# Designing a minibinder against the chaperone Skp

The target is Skp from Thermoflavifilum, a periplasmic chaperone for outer membrane proteins: MKKALMFCFLLGAMVCTLRTEAQVKIGYIDMQELIQSMPETKNADSALQKFANQLQQQIQSAQQEYQNKLIAFQQQADTLSDAIKEIRTRELSNMQKNLQDLSQAAQDSYQQKNQQLLQPIIEKAQKAVQEVAKEKGYTYVFNKQQDILIVAPSADDLLPAVKAKLGIK

The starting design is a 63-residue minibinder: MSRKTINKIFKILIKLLQAAMQGKIDDPVALPKLQRKIREYFSGNGSDEDAEEIEEMAKKLLS

Predicted structure:
């Protein structure tokens, strides 16, 4: 009776000691530095610059046309009939509305293009971080920020390993 | 030609357009000069030095 009770107690204690504590391993990476080091980022920035140039040409051409017509009207206003002044004023008002629409369309198109160029780069970077984290047994990986990581041991910086995974020097 | 600098100069381009439409720009010499600098920045070799000059010119013109 006492030997059987001691045996059950020893088995219970041995089962408790065989429990593996889950280890939480926390890593970090500067995602901005990673993305900036990727060769795709240089190509994306060049493509964004070319797109901005196209929008700039449209904006400044339309703005120049409006300005020219506004100046001409201001110089001629004292010599124009009331009927012609009204036609010119309506024309300038329509051009101003078109410039406002162009401003909104250009901002939206620029933002969309920037996101389209960045999205595949961010996805590739995130996938590479997830793969390295899995290979090295990291449970969580934080994007490096000064306010969140007061203590950040260099051994837990994933940037070198992720760059190696991506073939980046 | 960082994306951060490209974004900044594009914002200036839009702000200039909006201010000009509102009649808030009274400088017939400075505005065309700044517009040409922005055009040259996007069409060619955008440098950090050129971007800083554009920012300074825009600050004076939009203030």
């Amino acid at each position: 009776m006492k030997k059987a009770l001691m045996f059950c107690f020893l088995l219970g204690a041995m089962v408790c000691t065989l429990r593996t504590e889950a280890q939480v391993k926390i890593g970090y990476i500067d995602m901005q530095e990673l993305i900036q080091s990727m060769p795709e980022t240089k190509n994306a920035d060049s493509a964004l610059q070319k797109f901005a140039n196209q929008l700039q040409q449209q904006i400044q051409s339309a703005q120049q046309e409006y300005q020219n017509k506004l100046i001409a009207f201001q110089q001629q206003a004292d010599t124009l009939s009331d009927a012609i002044k009204e036609i010119r004023t309506r024309e300038l008002s329509n051009m101003q509305k078109n410039l406002q629409d162009l401003s909104q369309a250009a901002q939206d198109s620029y933002q969309q293009k920037n996101q389209q160029l960045l999205q595949p780069i961010i996805e590739k970077a995130q996938k590479a971080v997830q793969e390295v984290a899995k290979e090295k047994g990291y449970t969580y990986v934080f994007n490096k920020q000064q306010d969140i990581l007061i203590v950040a041991p260099s051994a837990d910086d994933l940037l070198p390993a992720v760059k190696a995974k991506l073939g980046i020097k | 030609m960082s994306r951060k600098t490209i974004n900044k100069i594009f914002k200036i381009l839009i702000k200039l357009l909006q201010a000009a439409m509102q009649g808030k720009i009274d400088d017939p010499v400075a505005l065309p000069k700044l517009q040409r600098k922005i055009r040259e920045y996007f069409s060619g070799n955008g440098s950090d030095e050129d971007a800083e000059e554009i920012e300074e010119m825009a600050k004076k013109l939009l203030s």

The site runs along target helices, from T41 to Q67 and from Q96 to L118. It is rich in glutamines, interspersed with hydrophobic and aromatic residues such as L48, L55, I59, L99 and Y110, and has the acidic D45 near one end. The binder's first helix lies along this surface, while its second meets the target between A52 and Q63.

All structures and binding effects described here are computational predictions, not measurements. Each candidate is made from, and compared with, the working design, meaning the best one so far.

## R3N/R39T

Q: What happens when binder arginines in the first and second helices become asparagine and threonine, respectively?

A: R3N/R39T comes out far behind in the prediction. R3 forms a salt bridge with target D45 and rests against L48, N114 and L118, whereas N3 only hydrogen-bonds to N114. T39 bonds to target Q56 in place of Q60. Shorter reach and lost charge are plausible causes, but the blame cannot be divided between the substitutions.

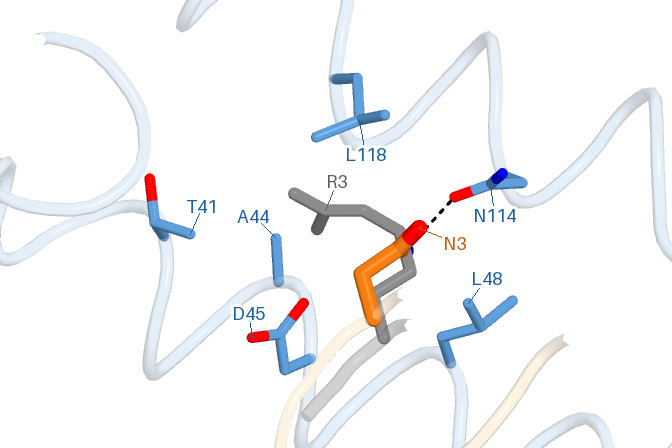
R3N beside target D45, L48, N114 and L118, with the old side chain gray, the new one orange and target residues blue. Each close-up shows one of several predicted models, with close polar atoms joined by dashes; some don't hold up in repeat predictions, and the text doesn't count them.

## F10L

Q: How does leucine fare in place of F10, in the binder's first helix?

A: F10L lands far behind in the prediction. The phenylalanine ring lies against target L55, A106 and Y110, but leucine reaches only Y110. Binder N7 also loses its hydrogen bonding to that tyrosine. Hydrophobicity alone seems insufficient here, and the ring's size and shape probably matter.

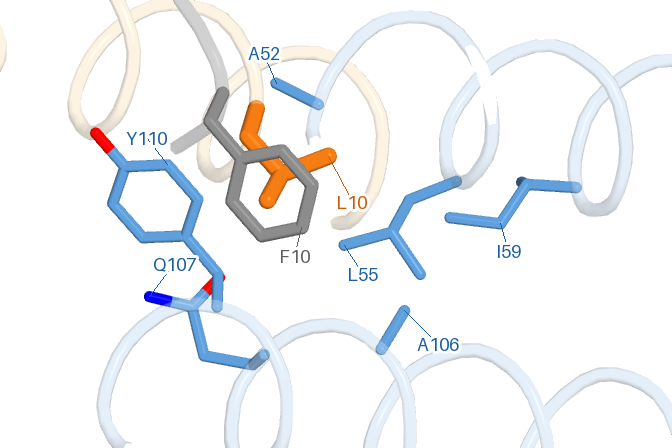
F10L among target L55, A106 and Y110.

## S43Q

Q: What does glutamine do at S43, at the end of the binder's second helix?

A: S43Q comes out about level in the prediction and is not kept. Serine only grazes target N53, and glutamine merely brushes Q49 and N53, which suggests a peripheral position.

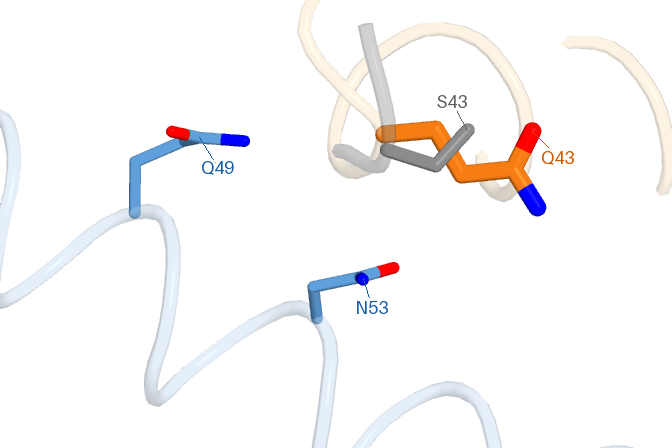
S43Q near target Q49 and N53.

## L17Y

Q: What if L17, in the binder's first helix, becomes tyrosine?

A: The prediction puts L17Y roughly even with the working design, so leucine stays. Tyrosine retains the contacts with target I59, Q63, L99 and S103 and adds a hydrogen bond to the L99 backbone. Binder L13 and I14 lose some packing, however, which may offset that addition.

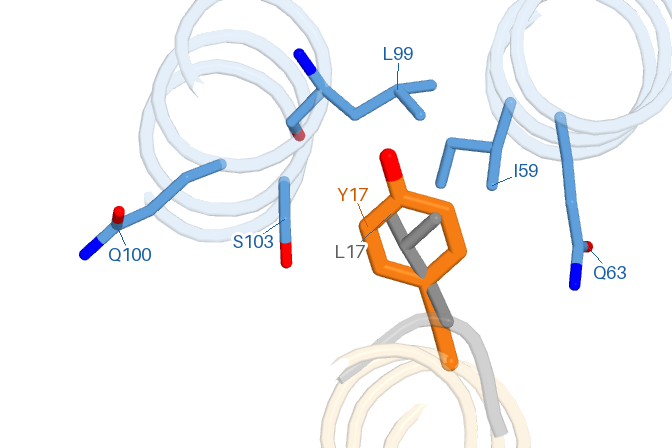
L17Y facing target I59, Q63, L99 and S103.

## S2Y

Q: How does tyrosine fare at S2, in the binder's opening loop?

A: S2Y makes little difference in the prediction and is set aside. Serine skims target D45, and even the much larger ring makes only glancing contact with Q36 and D45.

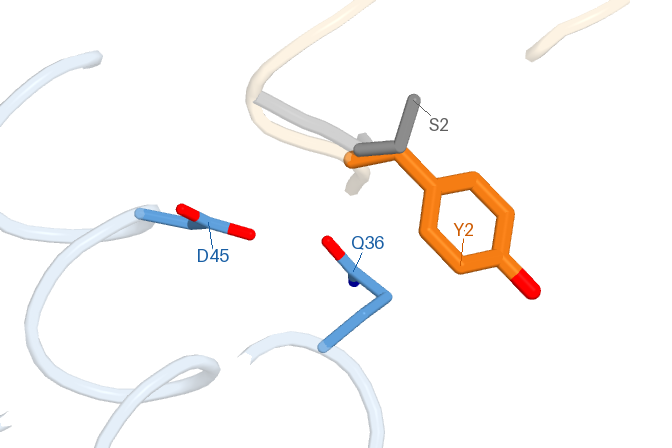
S2Y near target Q36 and D45.

## F10R/I14Y

Q: What follows when the binder's first helix takes arginine at 10 and tyrosine at 14?

A: F10R/I14Y falls far behind in the prediction. In the working design, F10 meets target L55, A106 and Y110, and I14 meets target Q107. The candidate cannot be placed reliably, so its contacts are unknown. A charge in a largely nonpolar patch could be costly, though the tyrosine may also contribute.

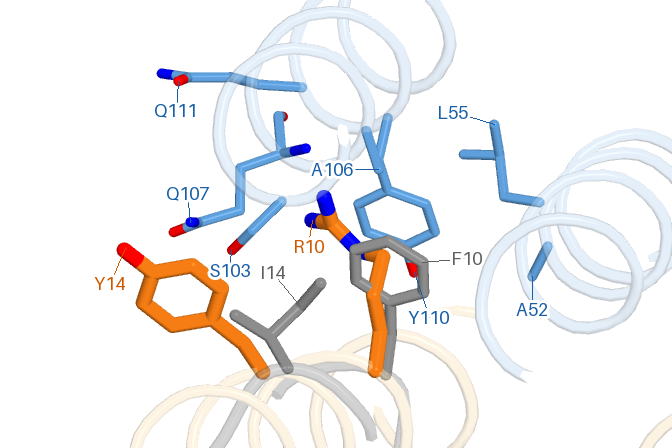
F10R/I14Y laid onto the earlier design's pose, near target L55, A106, Q107 and Y110.

## R3F/F42S

Q: What if the binder takes phenylalanine at 3 and serine at 42, in its second helix?

A: R3F/F42S comes out far behind in the prediction. No trustworthy pose emerges, leaving only chemistry to reason from. Phenylalanine cannot form a salt bridge with target D45, and serine is probably too small to cover target A52, N53 and Q56 as F42 does.

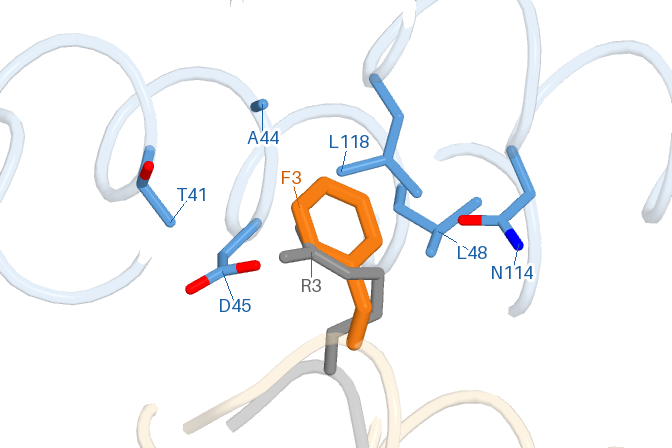
R3F with target D45, L48, N114 and L118.

## N7H/M21L

Q: How do histidine at 7 and leucine at 21 affect the binder's first helix?

A: N7H/M21L comes out ahead in the prediction and becomes the working design. Like asparagine, H7 hydrogen-bonds to target Y110 and rests against it, now with an aromatic ring. L21 keeps methionine's backbone hydrogen bond to target Q96 and its contacts with L99 and Q100, and adds packing against Q96. Binder F10 gains contact with target Q107, while binder L13 loses Q60. A snugger fit is possible, but neither substitution can be credited alone.

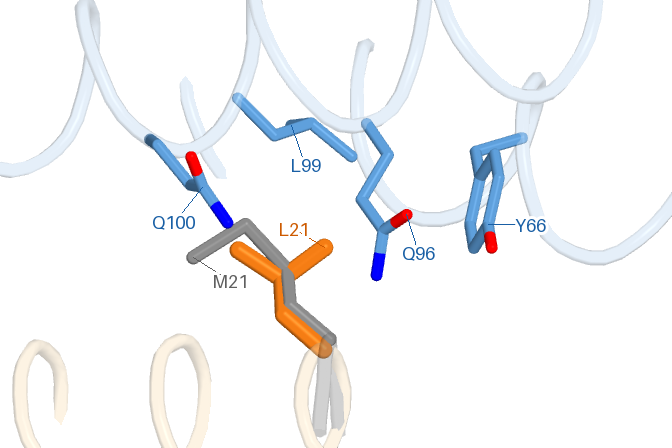
M21L beside target Y66, Q96, L99 and Q100.

## R3M/F10M

Q: What happens with methionine at both binder positions 3 and 10?

A: In the prediction, R3M/F10M ends up far behind. M3 nestles among target A44, D45, L48, L117 and L118, but the salt bridge is gone. M10 keeps target L55 and Y110 and picks up A52, while losing A106 and Q107. Flexible nonpolar chains apparently cannot replace the charge, the ring, or both.

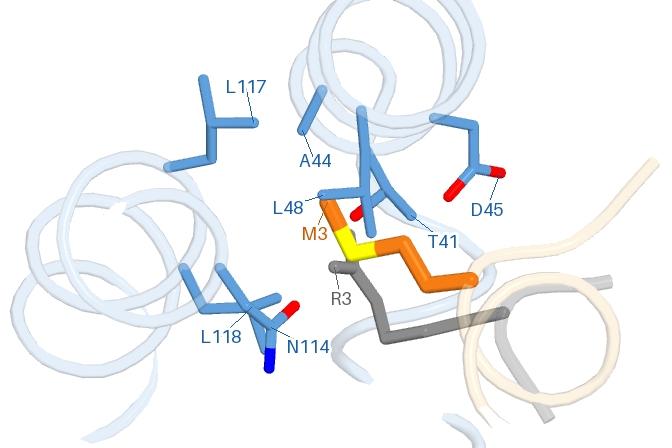
R3M among target A44, D45, L48, L117 and L118.

## A20Y

Q: What does tyrosine do at A20, late in the binder's first helix?

A: A20Y moves ahead in the prediction and joins N7H/M21L in the working design. Alanine scarcely reaches target Q63. Tyrosine lies against Q63, Y66 and Q67 and hydrogen-bonds to Q67. The gain belongs to this substitution, probably because a ring with a polar tip suits this aromatic and amide surface without displacing other contacts.

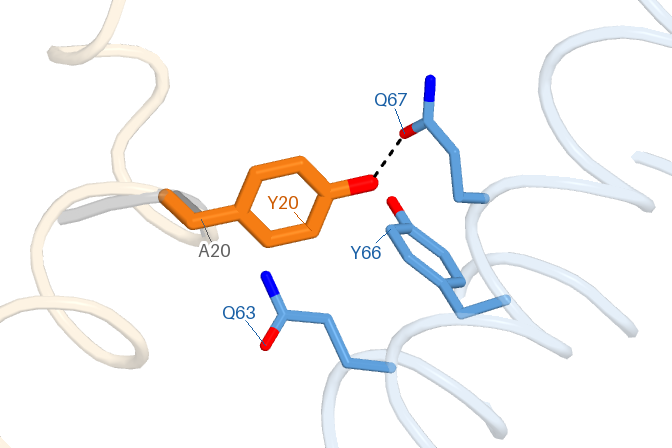
A20Y facing target Q63, Y66 and Q67.

## I38V/R39Y

Q: How do valine at 38 and tyrosine at 39 fare in the binder's second helix?

A: I38V/R39Y comes out behind in the prediction. Isoleucine lightly touches target Q56 and Q60, while valine makes no lasting contact. Y39 stays against target Q56 but gives up arginine's packing and hydrogen bond with Q60. That loss is a likely cause, although the valine may share responsibility.

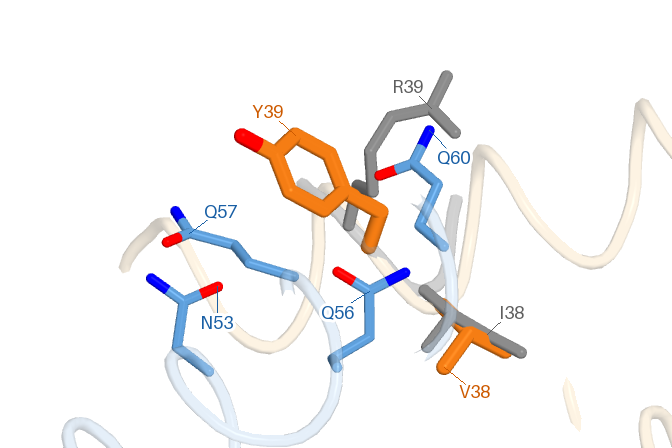
I38V/R39Y near target N53, Q56, Q57 and Q60.

## L13Y/L17V

Q: What if binder L13 grows to tyrosine while L17, a helical turn away, shrinks to valine?

A: L13Y/L17V finishes about level in the prediction and is not adopted. Y13 keeps contact with target Q56 and I59 and adds hydrogen bonds to Q56 and Q60. V17 holds target I59 but loses Q63 and S103, and binder R39 no longer bonds to Q60. The gains and losses may cancel.

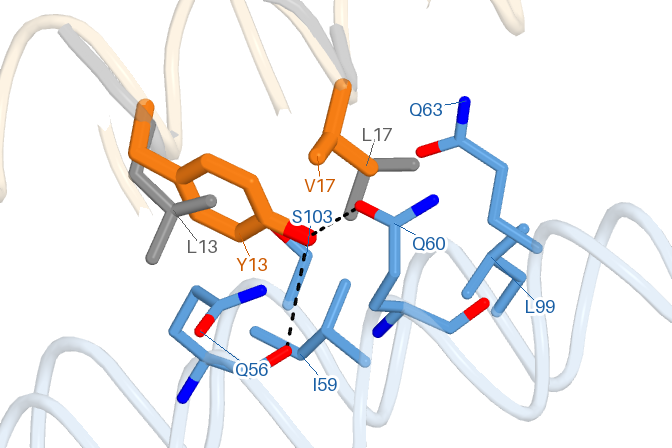
L13Y/L17V with target Q56, I59, Q60, Q63 and S103.

## L17V/S43Q

Q: And if the binder pairs valine at 17 with glutamine at 43?

A: L17V/S43Q roughly ties in the prediction, leaving the working design unchanged. Valine keeps target I59 and trades Q63 and S103 for L99, while Q43 only brushes target N53 and Q57. Since S43Q alone changes little, position 17 appears to tolerate a smaller side chain.

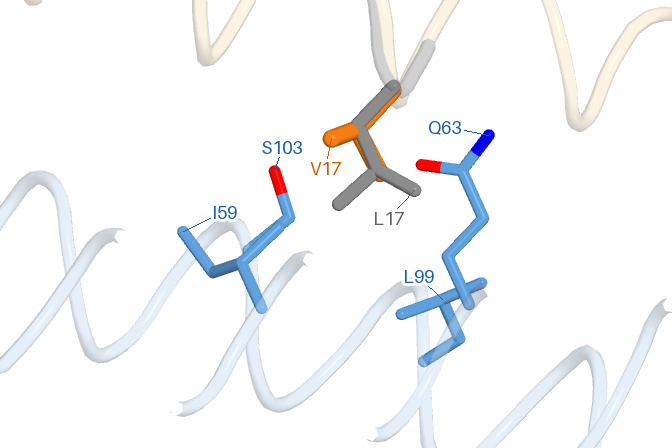
L17V beside target I59, Q63, L99 and S103.

## F42W

Q: How does tryptophan compare with the binder's F42?

A: F42W is about level in the prediction, and phenylalanine stays. Both rings cover target A52 and N53. Tryptophan packs against Q49 and hydrogen-bonds to Q56, whereas F42 has a backbone bond to Q49 and packs against Q56. There seems to be room for a larger ring, with no clear benefit.

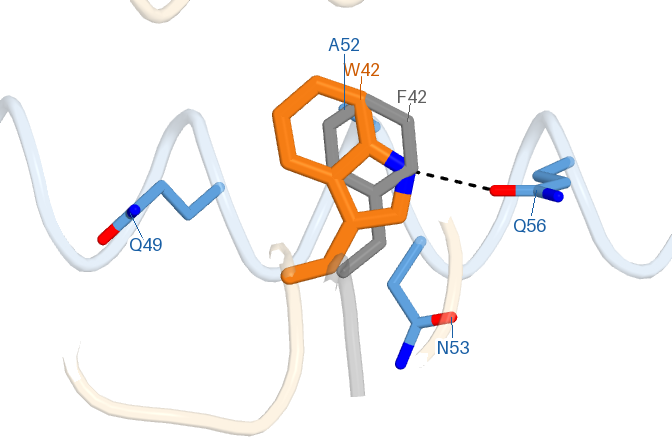
F42W against target Q49, A52, N53 and Q56.

## I6N

Q: What happens when I6, in the binder's first helix, becomes asparagine?

A: The prediction places I6N far behind. Isoleucine sits against target L48, Q49 and Y110, while asparagine only skims D45, Q49 and Y110. Binder H7 also loses its backbone bond to Y110, and binder F10 and I14 lose target Q107. Nonpolar packing here probably helps seat the helix.

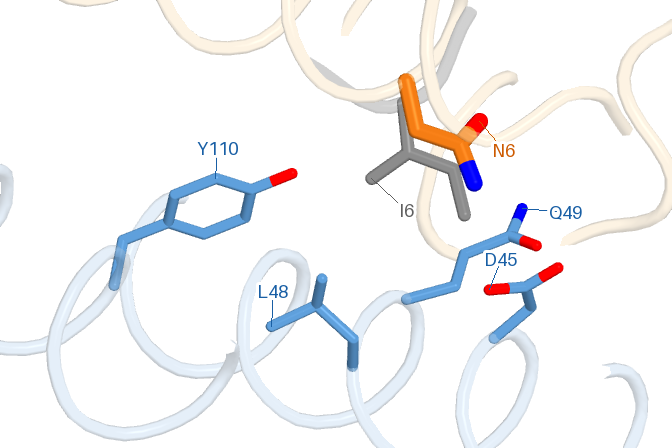
I6N among target D45, L48, Q49 and Y110.

## R3Y/F42L

Q: How does the binder fare with tyrosine at 3 and leucine at 42?

A: R3Y/F42L trails far behind in the prediction. Y3 touches target L48 and L118 and hydrogen-bonds to N114, but loses D45. L42 still covers target A52, N53 and Q56, without the backbone bond to Q49. Binder F10, L13 and I14 also shed contacts. The missing salt bridge is a reasonable suspect, though its effect is not isolated.

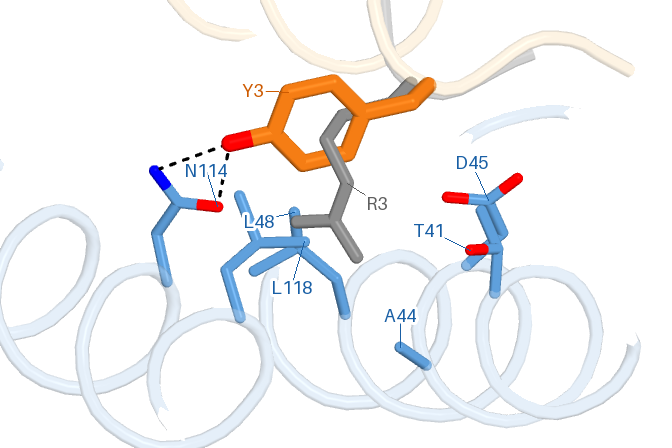
R3Y beside target D45, L48, N114 and L118.

## L17F

Q: What does phenylalanine do at binder position 17?

A: L17F comes out about even in the prediction and is not carried forward. The ring keeps leucine's contacts with target I59, Q63 and S103 and adds L99. As with tyrosine, extra bulk seems to fit without helping.

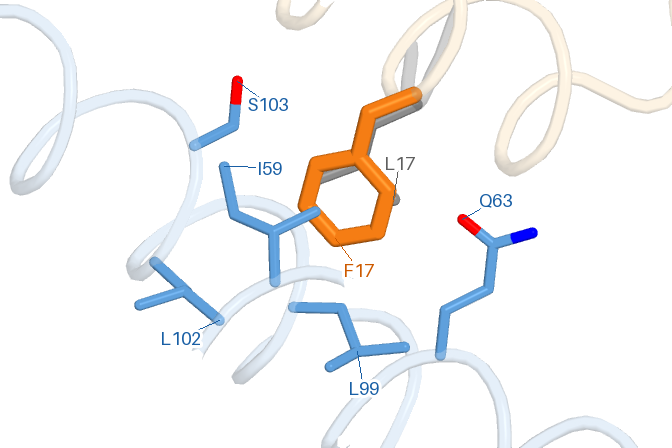
L17F facing target I59, Q63, L99 and S103.

## L21F/Q35Y

Q: What if the binder takes phenylalanine at 21 and tyrosine at 35, in its second helix?

A: L21F/Q35Y comes out far behind in the prediction. F21 retains leucine's contacts with target Q96, L99 and Q100. Y35 preserves glutamine's hydrogen bonds to target Q60 and Q63 and adds packing against Q63. These contacts do not explain the result.

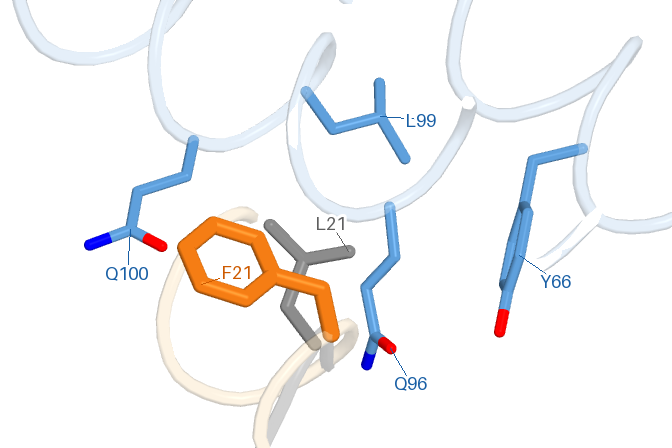
L21F near target Y66, Q96, L99 and Q100.

## What this target wants from a binder

The best design overall in the prediction carries N7H/A20Y/M21L: MSRKTIHKIFKILIKLLQAYLQGKIDDPVALPKLQRKIREYFSGNGSDEDAEEIEEMAKKLLS

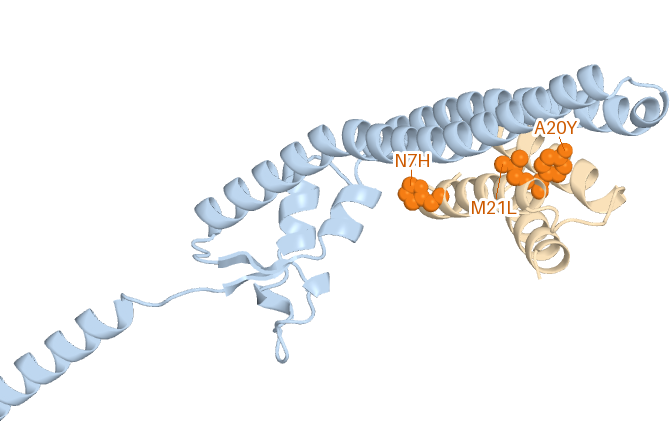
The final complex, with the target pale blue, the binder pale orange and the side chains of N7H/A20Y/M21L as orange spheres.

The predictions favor a first helix with nonpolar I6 against target L48 and Y110, and aromatic F10 against target L55, A106 and Y110. They also favor tyrosine at binder position 20, reaching target Q63, Y66 and Q67. Single substitutions support each of these choices.

Evidence from paired substitutions is less direct. It favors arginine at binder position 3 for target D45, arginine at 39 for target Q60, and H7 together with L21, which meet target Y110 and the patch around L99, respectively.

Binder position 17 accepts leucine, valine, phenylalanine or tyrosine, and 42 accepts phenylalanine or tryptophan. The substitutions tried at the peripheral positions 2 and 43 change little.

For predicted binding, avoid a small polar residue at 6, loss of the ring at 10 and, probably, loss of the positive charge at 3. Avoid the L21F/Q35Y pair as well, which shows that a candidate can keep its contacts and still come out far behind in the prediction.